Target, an N-acetyltransferase domain-containing protein: MTDLRFAKEPDASRYTLHRGDDLVSVLDYRDDGRTVAMTRAYTVPTFRGHGYAGELVERAVEELEARGDRKVIPVCWYVADWFDANPSRRGILNPRP

Starting nanobody, numbered sequentially along the chain: QVQLVESGGGLVRTGGSLRLSCAASGSISSGSITKWYRQAPGLQREWIATITSSGIPDYASSVEGRFTGSRENEETVYLYLNNLEPEDTAVYYCEVVDLGDEERYWGQGTQVTVSS

Predicted complex (target, then binder):
Amino acid sequence: MTDLRFAKEPDASRYTLHRGDDLVSVLDYRDDGRTVAMTRAYTVPTFRGHGYAGELVERAVEELEARGDRKVIPVCWYVADWFDANPSRRGILNPRP
Amino acid sequence: QVQLVESGGGLVRTGGSLRLSCAASGSISSGSITKWYRQAPGLQREWIATITSSGIPDYASSVEGRFTGSRENEETVYLYLNNLEPEDTAVYYCEVVDLGDEERYWGQGTQVTVSS
């Protein structure tokens, strides 16, 4: 198991994942006070292929589930497909009218 | 690197059935999903089904109740087409979203033709 460090960086409106001193993956968002729109998932090219984007999305979703005061809009294709792959987690998604 | 091959298409009469398959030529990460689409002549490609890594399906309303998806393993998925109608005539495509590799793969398509 790699020693991954997850962080929420509200001032930069993103979640991050580090491996040691290296930033490996970033999840950008916009938070309007009720919803978190996950707008961009990006894994640094040399770190791709290791599942870091999926780990980051999962930890971000866990953080929001634990807070319980936000719904998610999966703007980024990666995040949308992550929810398609994890249908049990769809309860945090912003419901459609 | 990874190539998908759809197969099982063909000519069938209204009311008939077909089984399509989507097979990957290489390893697909666990947790990946397979999506099915179709494209009729002159129309945009339409999403019709998603099958999760554990085999849980989700369907577009246009095909729900008639089509059934199932997963054999990470590399192979089936789509059973039942009670086919002429409107189901299309090229059927699969897409594999490998969330571990952050890659998406497409097949070449398989033709389904439903005659009256």
């Amino acid at each position: 198991m790699t020693d991954l460090r997850f962080a929420k960086e509200p001032d930069a409106s993103r979640y991050t994942l580090h491996r040691g001193d290296d930033l490996v993956s970033v999840l950008d968002y916009r938070d309007d006070g009720r919803t978190v729109a996950m707008t961009r998932a990006y894994t640094v090219p040399t770190f791709r292929g290791h599942g870091y984007a999926g780990e980051l999305v999962e930890r971000a979703v866990e953080e929001l589930e634990a807070r319980g005061d936000r719904k998610v809009i999966p703007v980024c294709w990666y995040v949308a497909d992550w929810f398609d792959a994890n249908p049990s987690r769809r309860g945090i998604l912003n419901p459609r009218p | 690197q990874v190539q998908l091959v759809e197969s099982g298409g063909g000519l069938v009469r209204t009311g008939g059935s077909l089984r399509l398959s989507c097979a990957a030529s290489g390893s697909i990460s666990s947790g990946s999903i397979t999506k099915w689409y179709r494209q009729a002549p002159g129309l945009q490609r339409e999403w019709i089904a998603t099958i999760t890594s554990s085999g849980i399906p989700d369907y577009a309303s246009s095909v729900e109740g008639r089509f059934t998806g199932s997963r054999e393993n990470e590399e192979t998925v089936y789509l059973y087409l039942n009670n086919l109608e002429p409107e189901d005539t299309a090229v059927y495509y699969c897409e594999v979203v490998d969330l571990g590799d952050e890659e998406r793969y497409w097949g070449q398509g398989t033709q389904v033709t439903v005659s009256s």

All structures and binding outcomes here are computed predictions, not measurements.

## Step 1: Gly100Asn

The binder's Gly100, in CDR3, made a backbone-to-backbone hydrogen bond with Gly51 in a target loop. Gly100Asn was predicted to leave binding about the same and was not kept. Asn100 bonded to the backbone of target Gly49 instead, apparently an even trade.

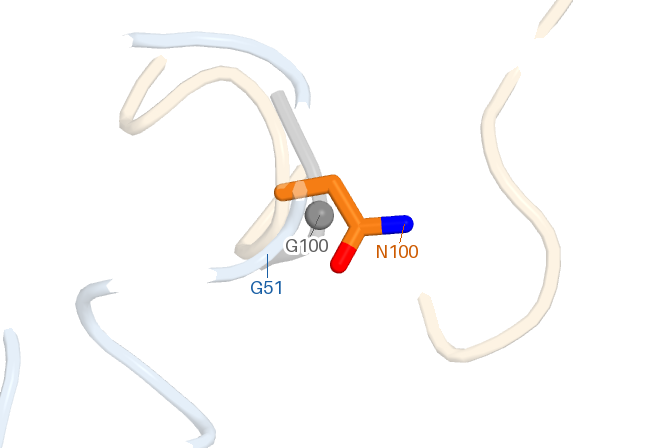
Gly100Asn near target Gly51, with the old side chain gray, the new one orange and target residues blue. Dashes in these pictures mark polar contacts in a single prediction; the text follows the consensus of the predictions, so the two can differ.

## Step 2: Ser32Val + Val97Thr

Ser32 in the binder's CDR1 had no steady contact, while Val97 in CDR3 rested against Asp81 on a target helix. The pair was predicted to impair binding severely. The model could not place the binder reliably, so no contacts explained the loss.

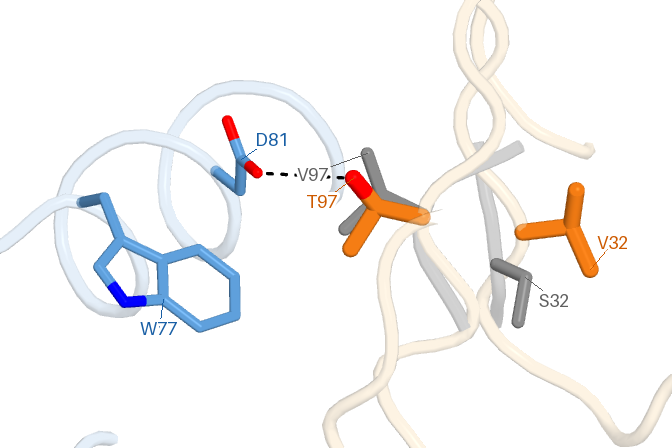
Val97Thr + Ser32Val with target Trp77 and Asp81.

## Step 3: Ile33Val + Leu99Ile

The binder's Ile33 (CDR1) lay against target Asp81 and Ala85. Its Leu99 (CDR3) touched target Tyr78 and Asp81 and hydrogen-bonded to Tyr78 through its backbone. Conservative as they looked, these mutations were predicted to be very harmful. No dependable complex emerged, perhaps because shortening one side chain and moving the other's branch point spoiled a close fit.

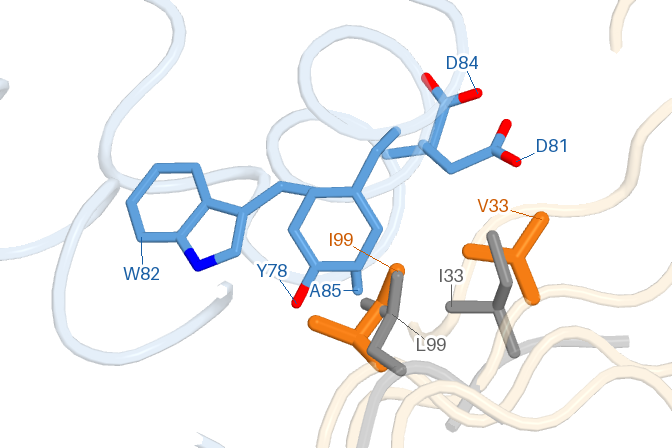
Leu99Ile + Ile33Val with target Tyr78, Asp81, Trp82 and Ala85.

## Step 4: Gly100Leu + Glu102Leu

Binder Gly100 bonded to target Gly51, and Glu102, also in CDR3, hydrogen-bonded to Thr43 on a target strand while touching Ala53 and Tyr78. The modelled interaction got much weaker. Leu100 bonded to and touched target Gly49, and Leu102 lay on target Trp77 and Tyr78. Leucine's side chain cannot hydrogen-bond, so the lost link to Thr43 was a plausible cause.

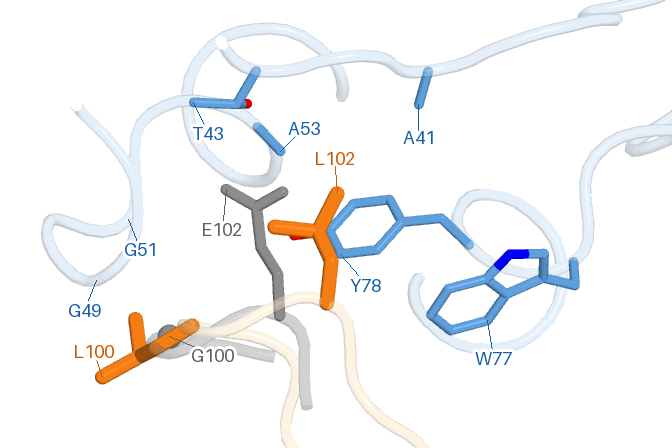
Glu102Leu + Gly100Leu with target Thr43, Gly49, Trp77 and Tyr78.

## Step 5: Leu99Arg + Arg104Val

In the binder's CDR3, Leu99 covered target Tyr78 and Asp81, and Arg104 leaned on target Trp77. This variant was a far poorer predicted binder, with no trustworthy placement. Putting a charge beside Tyr78 or withdrawing a long side chain from Trp77 could each have contributed.

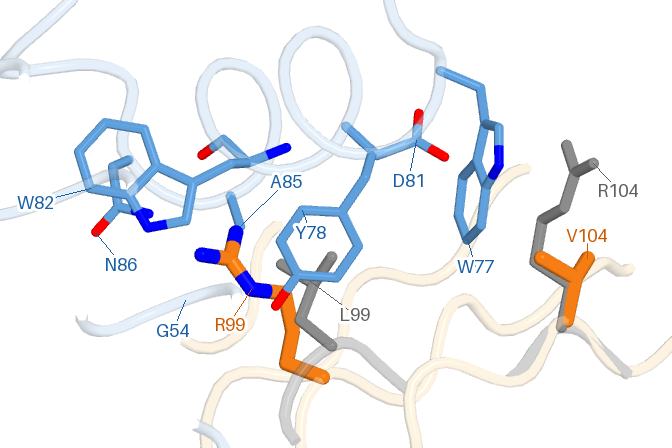
Leu99Arg + Arg104Val laid onto the earlier design's pose, with target Trp77, Tyr78 and Asp81.

## Step 6: Ser32Phe + Ile33Leu

Binder Ser32 had no regular partner, and Ile33 touched target Asp81 and Ala85. Together the mutations were predicted to diminish binding. Phe32 found no steady contact either, while Leu33 kept the old ones and added target Asp84. The contacts did not account for the decline.

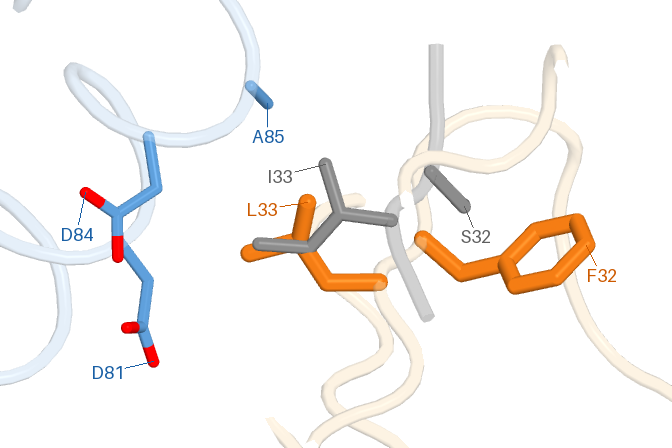
Ile33Leu + Ser32Phe with target Asp81, Asp84 and Ala85.

## Step 7: Thr52Ser + Val97Trp + Leu99Trp

Thr52 in the binder's CDR2 grazed target Asp84, Ala85 and Pro87, while binder Val97 and Leu99 both pressed on target Asp81, and Leu99 on Tyr78 too. Predicted binding fell sharply. The binder's position became uncertain, possibly because two tryptophans were too bulky so close to the helix.

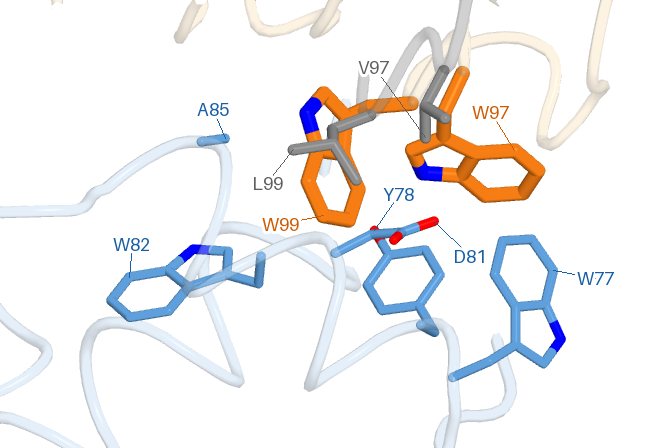
Leu99Trp + Val97Trp with target Trp77, Tyr78, Asp81 and Trp82.

## Step 8: Ile33Thr + Gly100Ala + Glu102Phe

Binder Ile33 sat on target Asp81 and Ala85, while Gly100 and Glu102 bonded to target Gly51 and Thr43, respectively. The combination was predicted to be very harmful and gave no reliable complex. As in step 4, the glutamate that bonded to Thr43 was gone, though the other mutations may have mattered too.

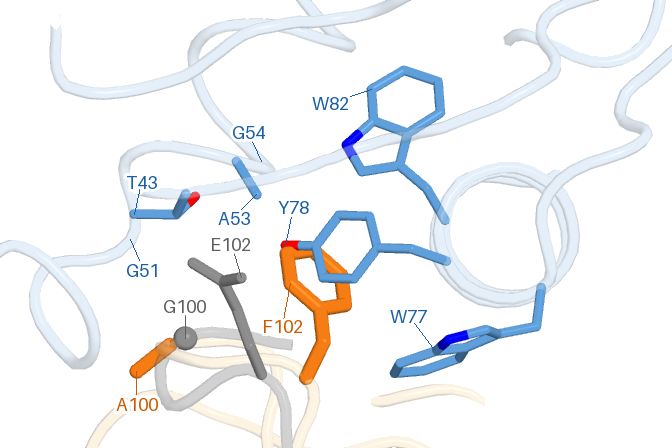
Glu102Phe + Gly100Ala laid onto the earlier design's pose, with target Thr43, Gly51 and Tyr78.

## Step 9: Thr52Ile

The binder's Thr52 only brushed target Asp84, Ala85 and Pro87. Isoleucine was predicted to be harmless but no help, and was not kept. It settled against Ala85 and Pro87, suggesting that extra nonpolar contact at this edge was worth little.

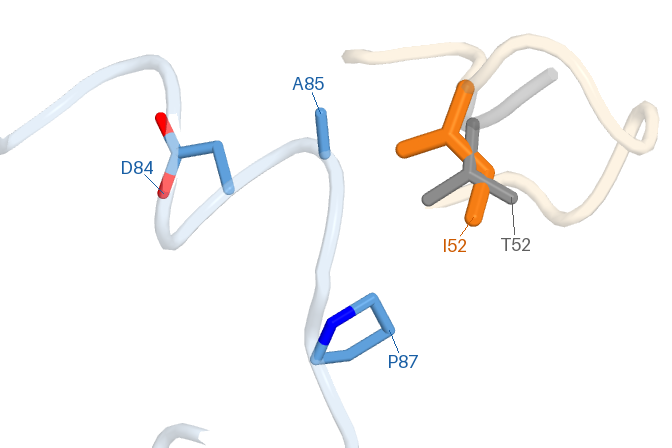
Thr52Ile with target Asp84, Ala85 and Pro87.

## Step 10: Gly31Leu + Lys35Arg + Arg104Ile

In the binder's CDR1, Gly31 skimmed target Ala85 and Lys35 formed salt bridges with target Asp81 and Asp84. Binder Arg104 lay on target Trp77. The modelled interaction was essentially unchanged, so the starting design remained the best so far. Arg35 kept the salt bridges and Ile104 still touched Trp77, which probably explained the tolerance. Leu31 made only glancing contacts, and binder Thr52 and Ile56 came to rest on target Ala85 and Pro87, respectively.

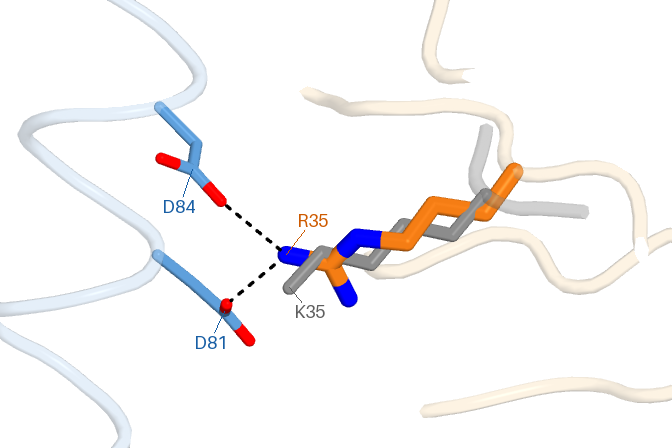
Lys35Arg with target Asp81 and Asp84.

## Step 11: Ile33Leu + Asp58Glu + Gly100Asn

Binder Ile33 touched target Asp81 and Ala85, Asp58 in CDR2 scarcely reached target Arg90, and Gly100 bonded to target Gly51. These mutations were predicted to improve binding, and the variant became the best design so far. Leu33 added target Asp84, and Asn100 bonded to and rested on target Gly49. The longer Glu58 formed a salt bridge with Arg90, although it also approached the like-charged Asp84. That bridge was an appealing explanation, since Gly100Asn alone had been neutral, but Asp58Glu was not tested separately.

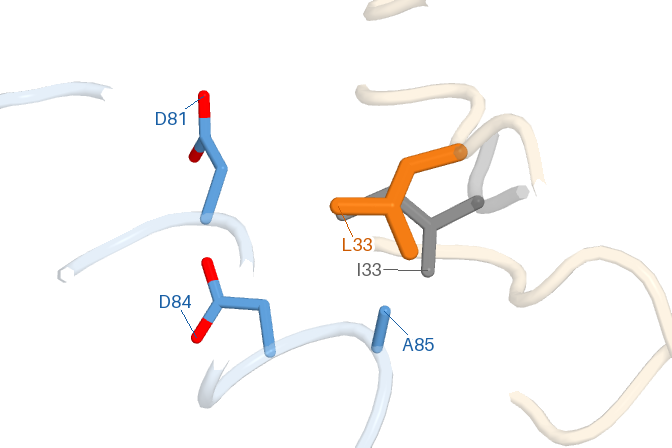
Ile33Leu with target Asp81, Asp84 and Ala85.

## Step 12: Leu99Phe

Binder Leu99 lay on target Tyr78 and Asp81, with its backbone bonded to Tyr78. Phenylalanine was predicted to boost binding and was carried forward. It preserved those contacts and extended to target Trp82 and Ala85, so the flat ring probably filled this largely nonpolar patch more completely. The gain came despite binder Glu95 now sitting near the like-charged target Asp81.

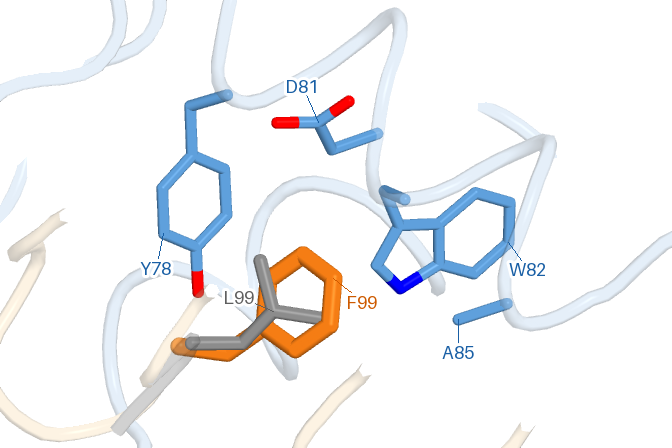
Leu99Phe with target Tyr78, Asp81, Trp82 and Ala85.

## Step 13: Ser54Arg + Phe99Leu + Asn100Asp

Ser54 in the binder's CDR2 had no steady contact, Phe99 spanned target Tyr78, Asp81, Trp82 and Ala85, and Asn100 bonded to target Gly49. The variant was a poorer predicted binder than the best design so far. Arg54 found no partner, and Asp100 kept the backbone bond while also touching target Gly51. Leu99 gave up Trp82 and Ala85, the likeliest cause given step 12.

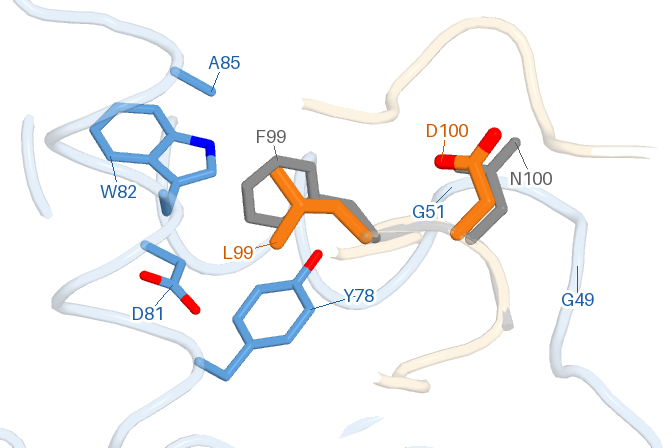
Phe99Leu + Asn100Asp with target Gly49, Gly51, Trp82 and Ala85.

## Step 14: Phe99Tyr + Glu102Ile + Glu103Leu

Binder Phe99 occupied the patch by target Tyr78 and Trp82. Glu102 hydrogen-bonded to target Thr43, now including its backbone, and neighbouring Glu103 grazed target Trp77. The trio was predicted to diminish binding greatly, and the model settled on no clear arrangement. Losing the Thr43 bonds was again a suspect, as was adding a hydroxyl to the ring at 99.

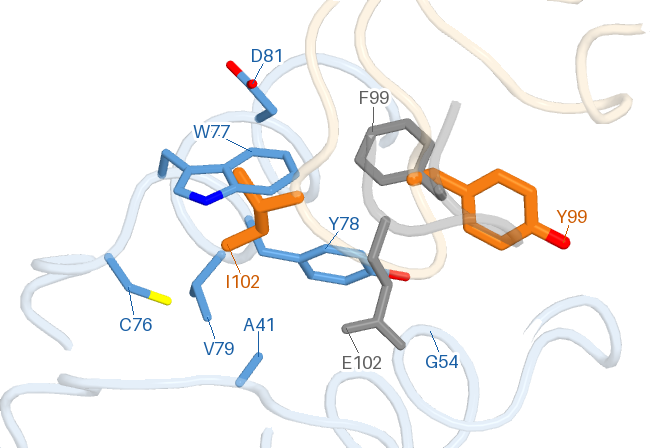
Phe99Tyr + Glu102Ile laid onto the earlier design's pose, with target Trp77, Tyr78 and Asp81.

## Step 15: Ser54Arg + Phe99Leu + Glu103Arg

Binder Ser54 had no regular partner, Phe99 reached from target Tyr78 to Trp82 and Ala85, and Glu103 hardly met target Trp77. The modelled interaction got weaker. Neither arginine gained a firm contact, Leu99 again fell short of Trp82 and Ala85, and binder Asn100 no longer packed against target Gly49. This supported the value of the ring, although Ser54Arg was also shared with step 13.

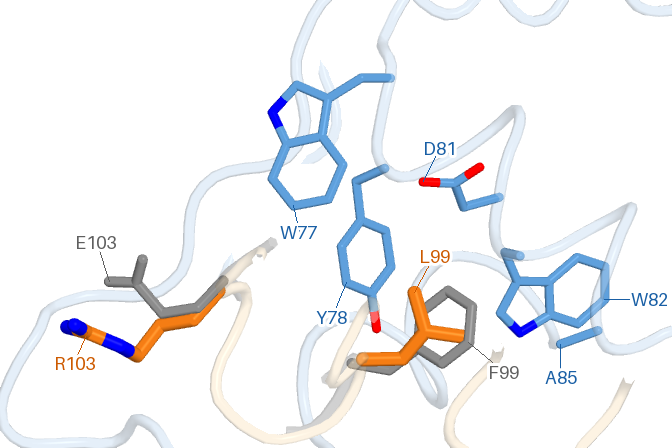
Phe99Leu + Glu103Arg with target Trp77, Tyr78, Trp82 and Ala85.

## Step 16: Phe99Leu + Asn100Ser + Glu102Lys

Binder Phe99 lay across the target helix at Tyr78 and Trp82, while Asn100 and Glu102 bonded to target Gly49 and Thr43, respectively. These mutations were predicted to impair binding severely, leaving no credible complex. Earlier returns to Leu99 had cost less, which pointed toward the charge reversal at 102 without isolating it.

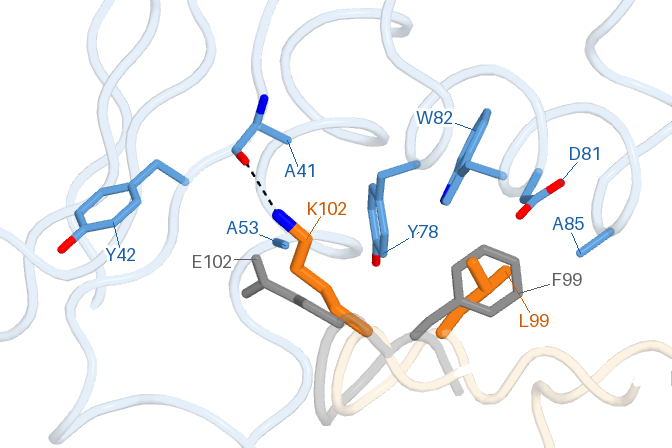
Glu102Lys + Phe99Leu with target Ala53, Tyr78, Trp82 and Ala85.

## Step 17: Glu102Tyr + Arg104Phe

The binder's Glu102 bonded to target Thr43 and touched Ala53 and Tyr78, and its Arg104 rested on target Trp77. The result was a much poorer predicted binder that could not be placed with confidence. Position 104 had accepted isoleucine in step 10, so losing the glutamate seemed the likelier problem.

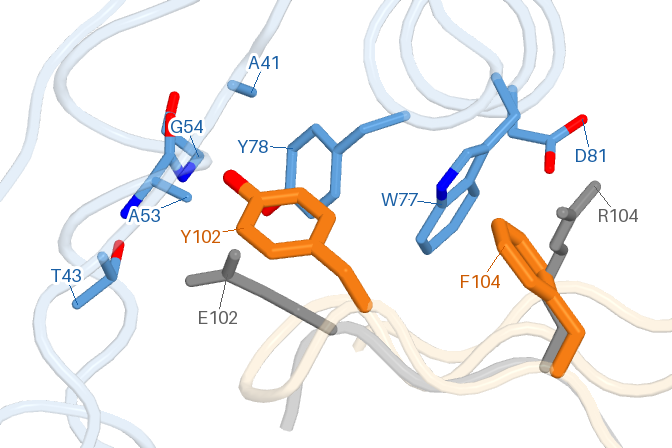
Glu102Tyr + Arg104Phe laid onto the earlier design's pose, with target Thr43, Trp77 and Tyr78.

## Step 18: Val97Thr + Asp101Tyr

Binder Val97 touched target Asp81, and Asp101 in CDR3 only skirted the target loop at Arg48 and Gly49. The pair was predicted to be helpful and gave the new best design so far. Thr97 added a hydrogen bond to Asp81, Tyr101 lay against Arg48 and Gly49, and binder Arg104 gained a salt bridge with Asp81. A valine-sized side chain with a hydroxyl plausibly suited the aspartate, while the ring gave the loop more surface to meet. Neither mutation was isolated, and the loss with Val97Thr in step 2 may have reflected Ser32Val or the earlier background.

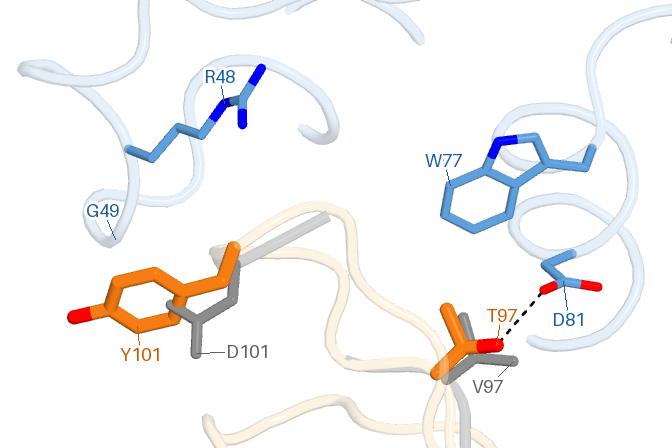
Val97Thr + Asp101Tyr with target Arg48, Gly49 and Asp81.

## Step 19: Thr97Tyr + Glu102Trp + Glu103Trp

Binder Thr97 and Glu102 hydrogen-bonded to target Asp81 and Thr43, respectively, and Glu103 brushed target Trp77. The modelled interaction became far weaker, with no reliable placement. The large rings may have crowded the interface while displacing both polar anchors.

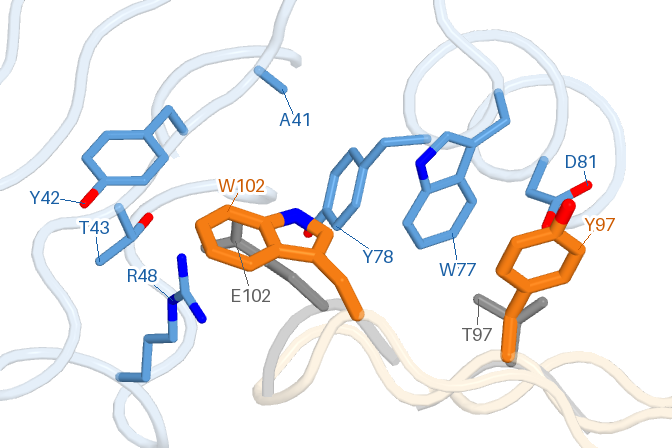
Glu102Trp + Thr97Tyr laid onto the earlier design's pose, with target Thr43, Trp77 and Asp81.

## The final design and what the predictions favor

The best design overall came from step 18: QVQLVESGGGLVRTGGSLRLSCAASGSISSGSLTKWYRQAPGLQREWIATITSSGIPEYASSVEGRFTGSRENEETVYLYLNNLEPEDTAVYYCEVTDFNYEERYWGQGTQVTVSS

It carried Ile33Leu + Asp58Glu + Val97Thr + Leu99Phe + Gly100Asn + Asp101Tyr and was a far better predicted binder than the start, with a confidently modelled interface.

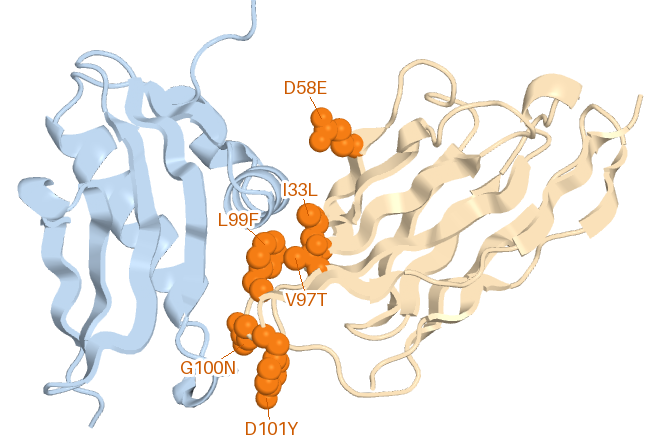
The final complex, with the target pale blue, the binder pale orange and side chains that differ from the start as orange spheres.

The predictions favored a binder centred on the target helix running from Trp77 to Ala85. Its nonpolar patch at Tyr78, Trp82 and Ala85 preferred phenylalanine at binder position 99, the only gain traced to a single mutation. Its acidic Asp81 and Asp84 were met by a positive side chain at binder 35, either lysine or arginine, and by leucine at 33. A small hydrogen-bonding threonine at 97 also engaged Asp81, as did arginine at 104, which covered Trp77 too.

Around that helix, the favored design held target Thr43 with glutamate at binder 102 and target Arg90 with glutamate at 58. It met the Arg48–Gly51 loop with a backbone bond from position 100 and tyrosine at 101. Changes at binder 31, 52, 54 and 103 brought no evident benefit.

Above all, the predictions argued against replacing Glu102: every variant that did so fared far worse, although each also carried other mutations. With the same caveat, they disfavored large aromatics at 97, valine or threonine at 33, and isoleucine, arginine, tryptophan or tyrosine at 99.